# Nanobody variants against a gammaproteobacterial lipoprotein

The target is a lipoprotein from Gammaproteobacteria.

Target sequence: MEQESIVYGCIKDLSSNPGDVSRRQNNRNAMLALPKSEEWPYLCQEMFSIPELEVNAEAYLSDVMHFGASYKAIEYEWNNWIEKFEALLNQMYWVSAVVHLETELYGTHTFTWESRNNGHTPGAGIHKVHCEWTQENAFVR

Starting nanobody, numbered sequentially along the chain: QLQLVESGGGLVQAGGSMRLSCAASRNTDDLYMGWHRQAPGKQRELVAKIDDDVTNYADSVKGRFTISRDNTKNTVYLQMNSLKVEDTAVYYCAALDKTSARFYWGQGTQVTVSS

Modelled complex:
């Protein structure tokens, strides 16, 4: 029996002012540099919502880059996936990130990164993640 | 780096009991810990897990298996009672590090239940 793992979440940063889009441009470039979708474990462009840089971007209070994918038992390759995700975060500006790992039998693990002082800057390294585990009783819908 | 070492497996008659142990190479305060198993030709499945006082069990073992932890020995136990032939599998200890988001797995111990 094949176990499904669902991974989803978002990366959040503050919106740039109209005259300074450098954070948004950097983050867009980092996400556009992600590898092709067939590289296991997959962390690829098509998983992400990548915000545009046009004038209408001024309507947002923050940049939210959400993502999601369904995997075949990613928990056995989870360390590799997290390494790829933290490598991406290290190239970006962000104030928070959250990843939910939903498993059929192991419950849901929620990993949260939070930065200080208006956010993480590219190359600063990743120092701390917080993990919460929620075990839902088996109920059938 | 975390190392997990299982012990206590072997051959047991149906209806019997067995206790598995999993020793961690460091303090377990920051770990979610549990037991998984893999029967021949099947995928690995969760059997039981423990976080502080909260335990969860697969339906197939509920009422027969008990997970427990001794933090002073950095060890997690799986007490298996009323064993069935269907419980035959390699049993793996697993841990999730709450502060690094990393999973760790033991090498596994064989449990064989004969009728």
């Amino acid at each position: 029996m094949e176990q499904e793992s669902i991974v989803y979440g978002c990366i959040k940063d503050l919106s740039s002012n109209p005259g300074d889009v450098s954070r948004r441009q950097n983050n867009r470039n980092a996400m556009l540099a992600l590898p092709k979708s067939e590289e296991w474990p997959y962390l690829c462009q098509e998983m992400f919502s990548i915000p545009e840089l046009e004038v209408n971007a001024e309507a947002y209070l923050s940049d939210v880059m959400h993502f999601g994918a369904s995997y075949k038992a990613i928990e056995y390759e989870w360390n590799n996936w997290i390494e790829k995700f933290e490598a991406l975060l290290n190239q970006m500006y962000w104030v928070s990130a959250v990843v939910h790992l939903e498993t059929e039998l192991y419950g849901t693990h929620t990993f949260t990164w939070e930065s200080r002082n208006n956010g993480h800057t590219p190359g600063a390294g990743i120092h701390k993640v917080h993990c919460e585990w929620t075990q839902e009783n088996a109920f059938v819908r | 780096q975390l190392q997990l070492v299982e012990s206590g497996g072997g051959l047991v008659q149906a209806g019997g009991s067995m206790r598995l142990s999993c020793a961690a190479s460091r303090n377990t305060d920051d770990l979610y810990m549990g037991w998984h198993r893999q029967a021949p030709g099947k995928q690995r499945e969760l059997v039981a897990k423990i976080d502080d006082d909260v335990t969860n069990y697969a339906d197939s073992v509920k009422g027969r298996f008990t997970i427990s932890r001794d933090n002073t020995k950095n060890t997690v136990y799986l007490q298996m009672n009323s064993l069935k032939v269907e419980d035959t599998a390699v049993y793996y200890c697993a841990a999730l590090d709450k502060t690094s988001a990393r999973f760790y797995w033991g090498q596994g111990t064989q449990v064989t239940v004969s009728s």

All structures and effects are computed rather than measured, with each effect obtained by comparing predicted interfaces.

(1) D51Y in CDR2 with R102G in CDR3 is predicted to weaken binding greatly. In the parent sequence, binder R102 lies against target helix residues N79 and I82 and forms a salt bridge with E86, while binder D51 only grazes target W133. The variant has no reliable pose, plausibly because glycine supplies neither the charge nor the packing of arginine.

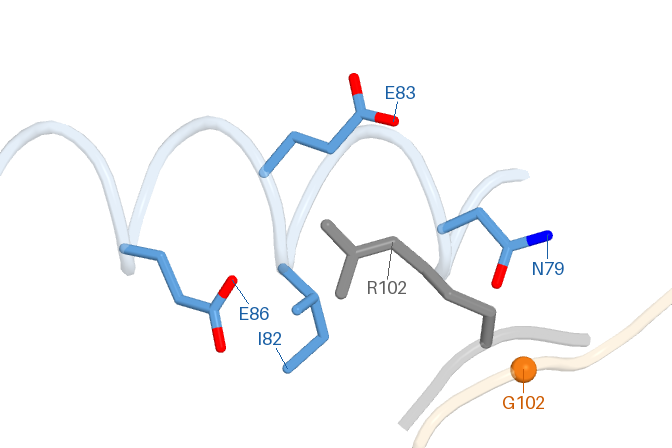
R102G, with the old side chain in gray, the new residue in orange and target N79, I82, E83 and E86 in blue. In every panel, a dashed line is a polar contact in that particular model; some don't hold up in repeat predictions, and the text doesn't count them.

(2) The variant carrying D51L, S100K and R102Y is far less likely to bind, by the model, and cannot be placed with confidence. Binder S100, in CDR3, has only marginal contact with target I82 and V129. Tyrosine keeps bulk at position 102 but cannot form the salt bridge, which suggests that size alone is insufficient.

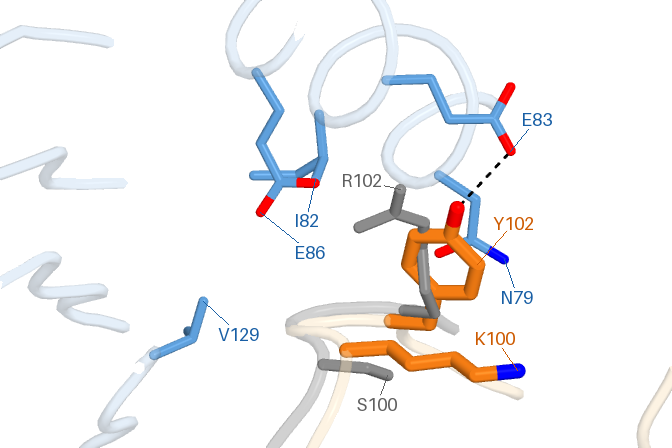
R102Y and S100K beside target N79, I82, E86 and V129.

(3) Together, D51P, L96W and T99A are predicted to be neutral, and the parent sequence is retained. In CDR3, L96 contacts target H109, F111 and C131. The larger tryptophan, in a different pose, hydrogen-bonds to target H109 and reaches E75, W78, L101 and Y106, apparently an even exchange. Binder positions 51 and 99 remain peripheral.

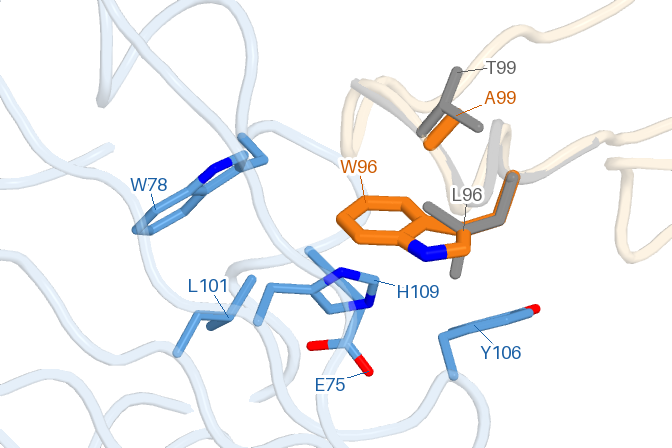
L96W and T99A with target E75, W78, Y106 and H109, the old binder superposed on the new pose.

(4) Y32V with D51N underperforms in silico. The CDR1 residue Y32 rests on target strand residues C131, E132 and W133 and hydrogen-bonds to the W133 backbone, whereas valine keeps none of these contacts. Binder N51 gains packing against W133, which seems too little to replace the aromatic ring.

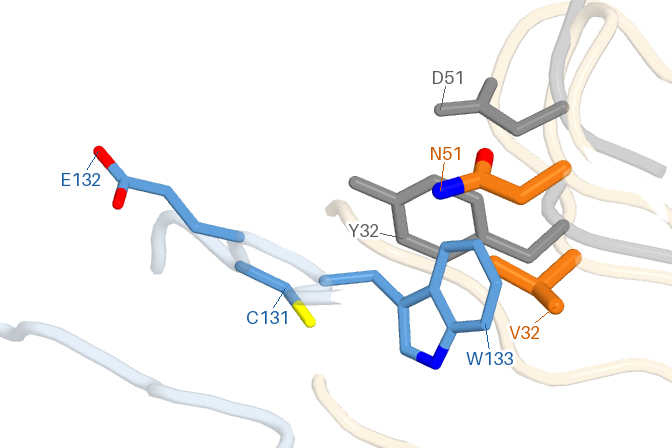
Y32V and D51N beside target C131, E132 and W133.

(5) Combining N56Q and R102P is predicted to be strongly deleterious, and no dependable complex emerges. Glutamine lengthens a CDR2 side chain that contacts target Q135. Proline removes the charge that pairs with target E86 and restricts the CDR3 backbone, making it the likelier cause.

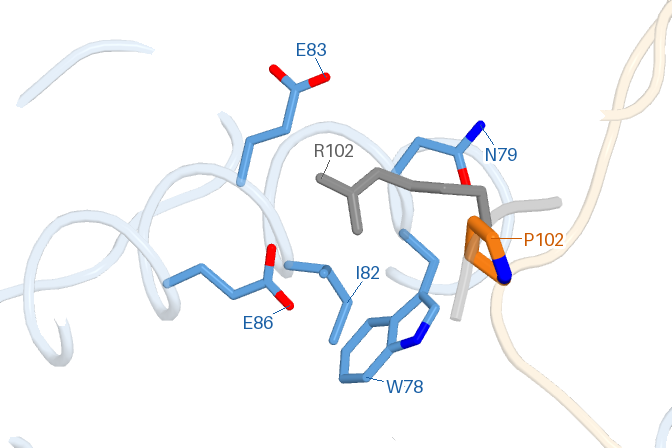
R102P beside target W78, N79, I82 and E86.

(6) R102G with F103M is predicted to weaken binding. The CDR3 ring of F103 normally sits against target E75, W78 and L101, with a backbone hydrogen bond to N79. This variant gives up both that ring and the adjacent salt bridge, and its pose is too uncertain to apportion the loss.

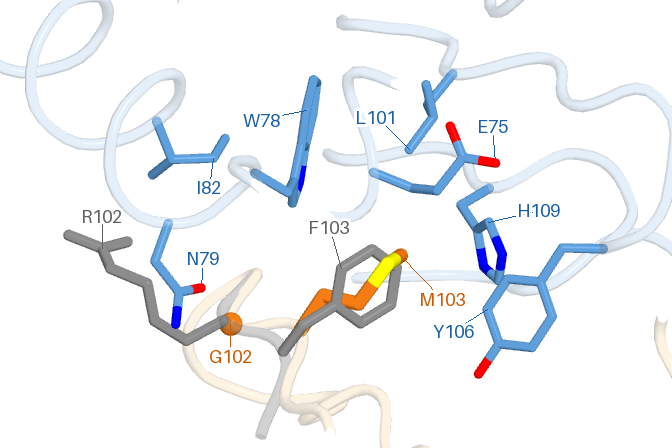
F103M and R102G among target E75, W78, N79, I82 and L101.

(7) With N56K, K98W and R102K, the nanobody is much less likely to bind, by the model. Binder K98 pairs its CDR3 backbone with that of target C131, an arrangement that a bulky tryptophan might disturb. Lysine preserves the positive charge at binder position 102, yet in this combination no credible pose survives.

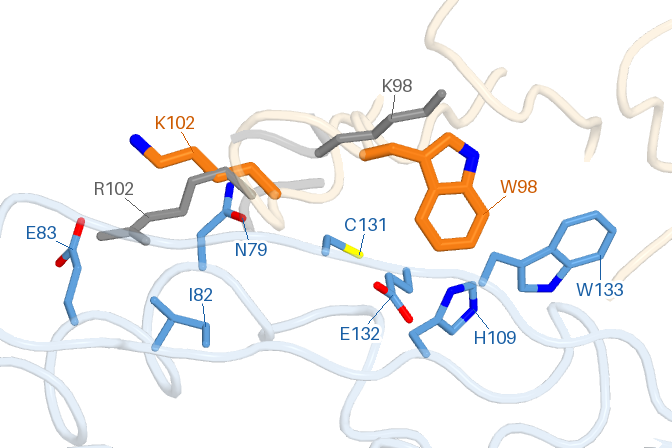
K98W and R102K with target N79, I82, C131 and W133.

(8) The Y32D and L96F variant underperforms severely in silico and lacks a well-defined pose. Both original residues contact target C131. Aspartate removes an aromatic surface and would bring negative charge near target E132, while phenylalanine may crowd target H109 and F111.

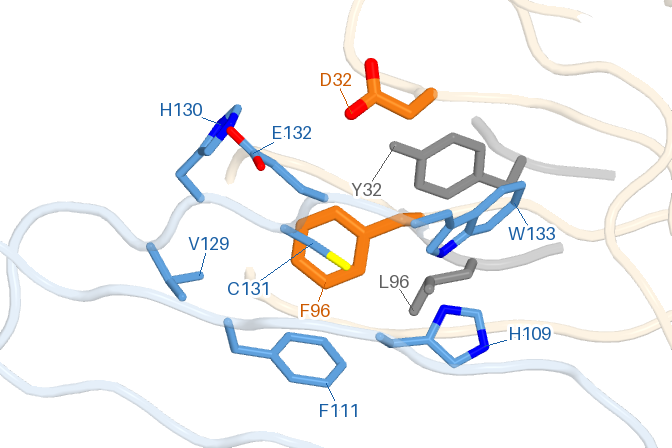
L96F and Y32D beside target H109, F111, C131, E132 and W133.

(9) Pairing D51Y with F103W is predicted to be deleterious. Binder W103 keeps its contact with target E75 and its backbone bond to N79, but exchanges W78 and L101 for Y106. The larger ring probably fits this hydrophobic site less well. Binder Y51 makes no lasting contact, and new packing of binder K98 against target C131 does not compensate.

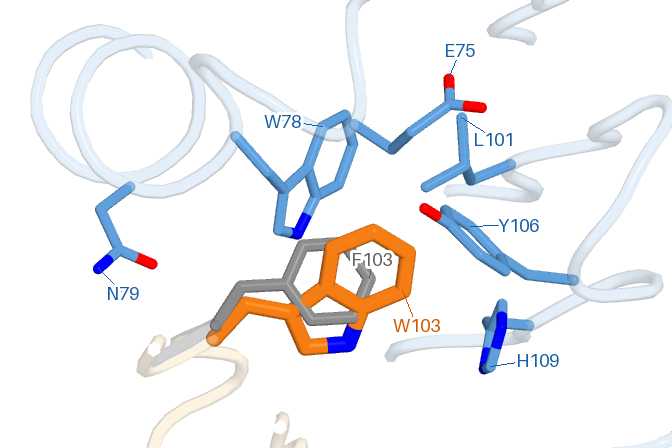
F103W among target E75, W78, N79, L101 and Y106.

(10) D30N with L96S is predicted to strengthen binding, and this variant becomes the parent sequence. Serine replaces the leucine's packing with a hydrogen bond to target H109, and binder F103 now reaches target F111. Framework Q43 also trades packing against target E2 for L105. CDR1 position 30 has no stable contact before or after, so the small polar residue at 96 is the likelier contributor, although it is not tested alone.

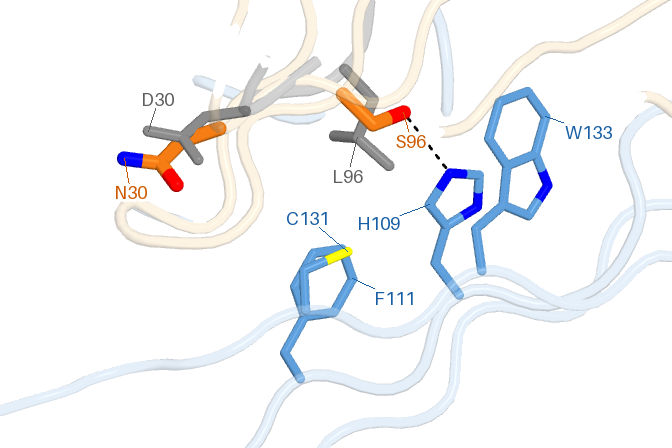
L96S and D30N with target H109, F111, C131 and W133.

(11) T28I, Y32F and T99S make the nanobody far less likely to bind, by the model. Binder F32 keeps the tyrosine's packing on target C131, E132 and W133, CDR1 position 28 stays off the interface, and position 99 still only brushes target V129. Framework contacts with target L105 and W133 disappear, but contacts at the mutated sites do not explain the loss.

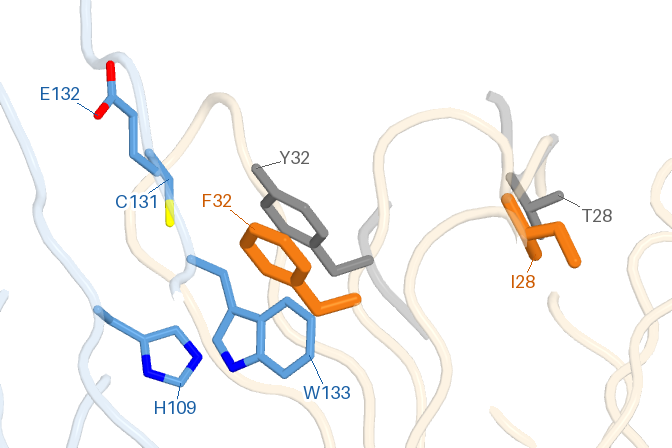
Y32F and T28I with target H109, C131, E132 and W133.

(12) The CDR3 mutations D97I, T99P and Y104I are predicted to be highly deleterious. The original residues only skim target C131, V129 and N79, respectively, yet the variant cannot be positioned reliably. They may support the loop shape that presents binder K98 and F103 to the target.

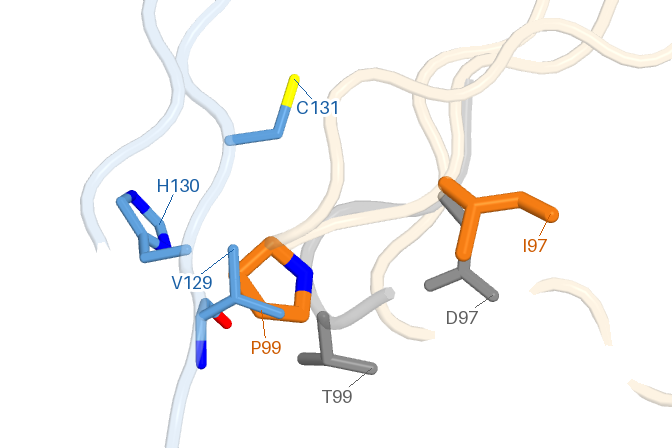
T99P and D97I near target V129, H130 and C131, the variant superposed on the earlier pose.

(13) V54M with the reversion S96L underperforms by a wide margin in silico. Leucine recovers its packing against target H109, F111 and C131 but forfeits the hydrogen bond to H109, while M54 in CDR2 gains contact with target Q135. The result fits a preference for serine over leucine at 96, though methionine may share responsibility.

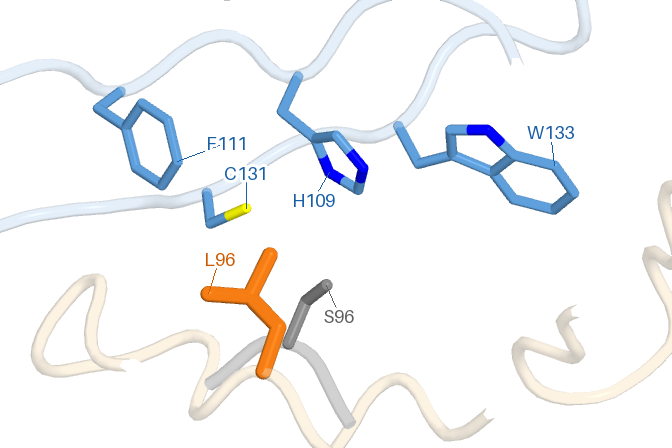
S96L beside target H109, F111, C131 and W133.

(14) Introducing Y32F, S96F and T99S is predicted to weaken binding sharply, leaving no trustworthy pose. Binder positions 32 and 96 each lose a hydroxyl, and the ring at 96 cannot reproduce the serine's hydrogen bond to target H109. As in variant 8, both positions change together, so their effects cannot be separated.

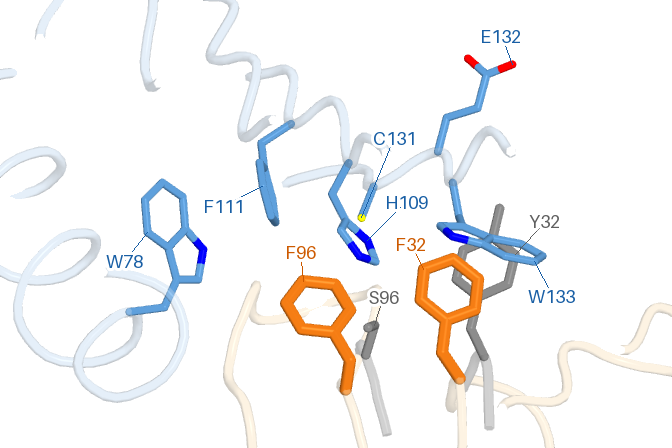
Y32F and S96F with target H109, F111, C131 and W133.

(15) The variant with N56Y, Y57W and A101G is much less likely to bind, by the model, and its placement is unresolved. In CDR3, A101 contacts target I82 and F111 and hydrogen-bonds through its backbone to W78. Glycine removes the methyl group and may loosen the loop. The two CDR2 positions have little target contact in the parent sequence, but larger rings there could also interfere.

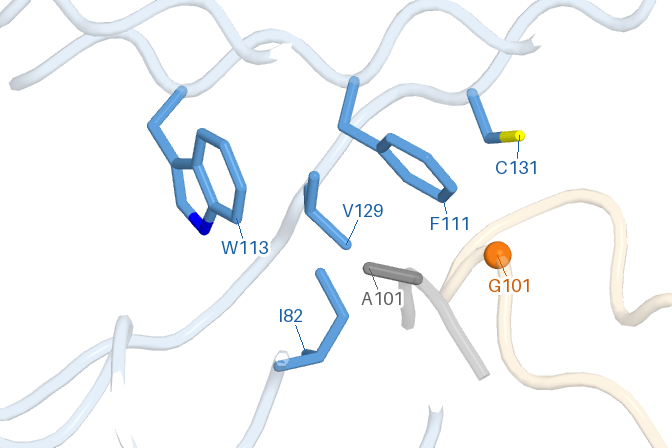
A101G among target I82, F111, W113 and V129.

(16) D51N plus V54M is predicted to be deleterious. Neither CDR2 position holds a stable target contact before or after mutation. Elsewhere, binder Y32 gains a hydrogen bond to the target C131 backbone, binder F103 reaches target Y106, and binder Q43 leaves target L105. These shifts offer no clear explanation.

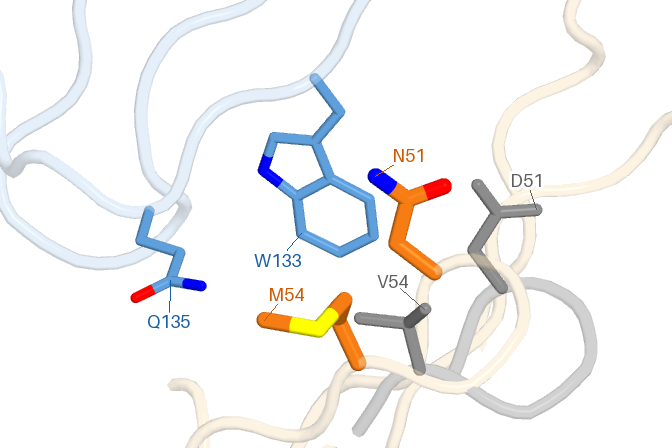
D51N and V54M near target W133 and Q135.

(17) The CDR2 combination D51N, T55I and N56V outperforms the parent sequence in silico and replaces it. None of the original residues has a persistent contact. In a shifted pose, binder N51 and V56 both meet target W133, V56 also reaches target Q135, and binder K49 gains a hydrogen bond to target H109. Binder I55 stays off the interface. Nonpolar valine plausibly suits the tryptophan surface, and since D51N also appears in variants 4 and 16, its value may depend on its neighbours.

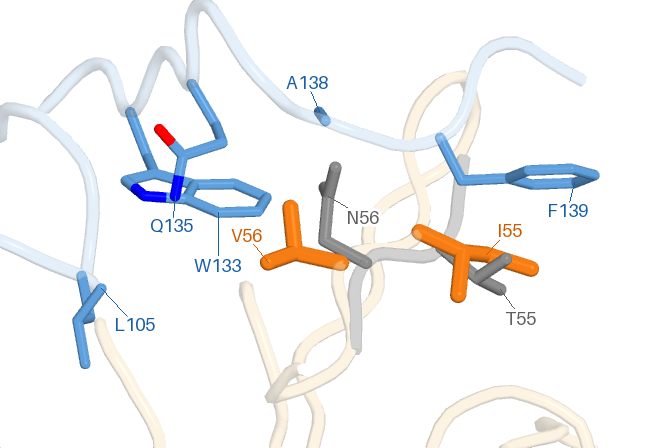
N56V and T55I with target L105, W133 and Q135, the old binder superposed on the new pose.

(18) L31V, V54M and A101P are predicted to weaken binding substantially. Binder M54 adds contacts with target Q135 and A138, binder P101 adds target F111 and V129, and CDR1 position 31 remains uninvolved. However, binder S96 loses its hydrogen bond to target H109, and binder Y32 its packing against target C131. The added bulk may displace more valuable interactions.

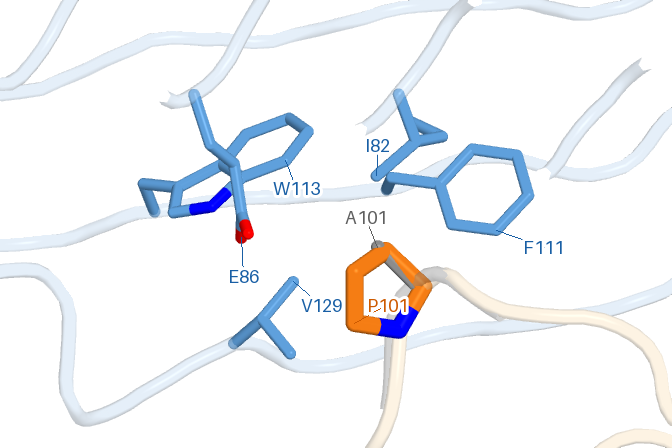
A101P among target I82, E86, F111, W113 and V129.

The best design is variant 17, which carries D30N, D51N, T55I, N56V and L96S. Its interface is predicted with confidence, and it is far more likely to bind than the starting nanobody, by the model.

Final sequence: QLQLVESGGGLVQAGGSMRLSCAASRNTDNLYMGWHRQAPGKQRELVAKINDDVIVYADSVKGRFTISRDNTKNTVYLQMNSLKVEDTAVYYCAASDKTSARFYWGQGTQVTVSS

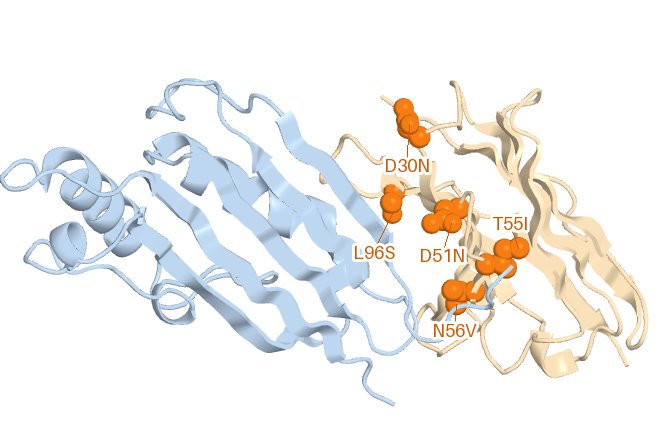
The final complex, with the target in pale blue, the binder in pale orange and side chains that differ from the start as orange spheres.

For this target, the predictions favor a CDR3 that spans the helix and the neighbouring strands. It offers arginine at 102 for target E86, phenylalanine at 103 for target W78, L101 and F111, and a compact alanine at 101 against target I82. A small polar serine at 96 hydrogen-bonds to target H109, and the binder backbone at 98 pairs with target C131. Around target W133, the favored binder residues are tyrosine at 32 and modestly sized CDR2 side chains, namely N51, V54 and V56. Framework H36, R44, L46 and W105 together cover target Y76 and Y106, but remain untested.

The predictions disfavor variants that replace binder Y32, A101, R102 or F103, put methionine at 54, or rework several lightly contacting CDR3 residues at once. Because every variant combines mutations, these single-position preferences are inferences. Overall, preserving the modelled salt bridge, hydrogen bonds and aromatic packing appears more useful than adding bulk to reach more of the target.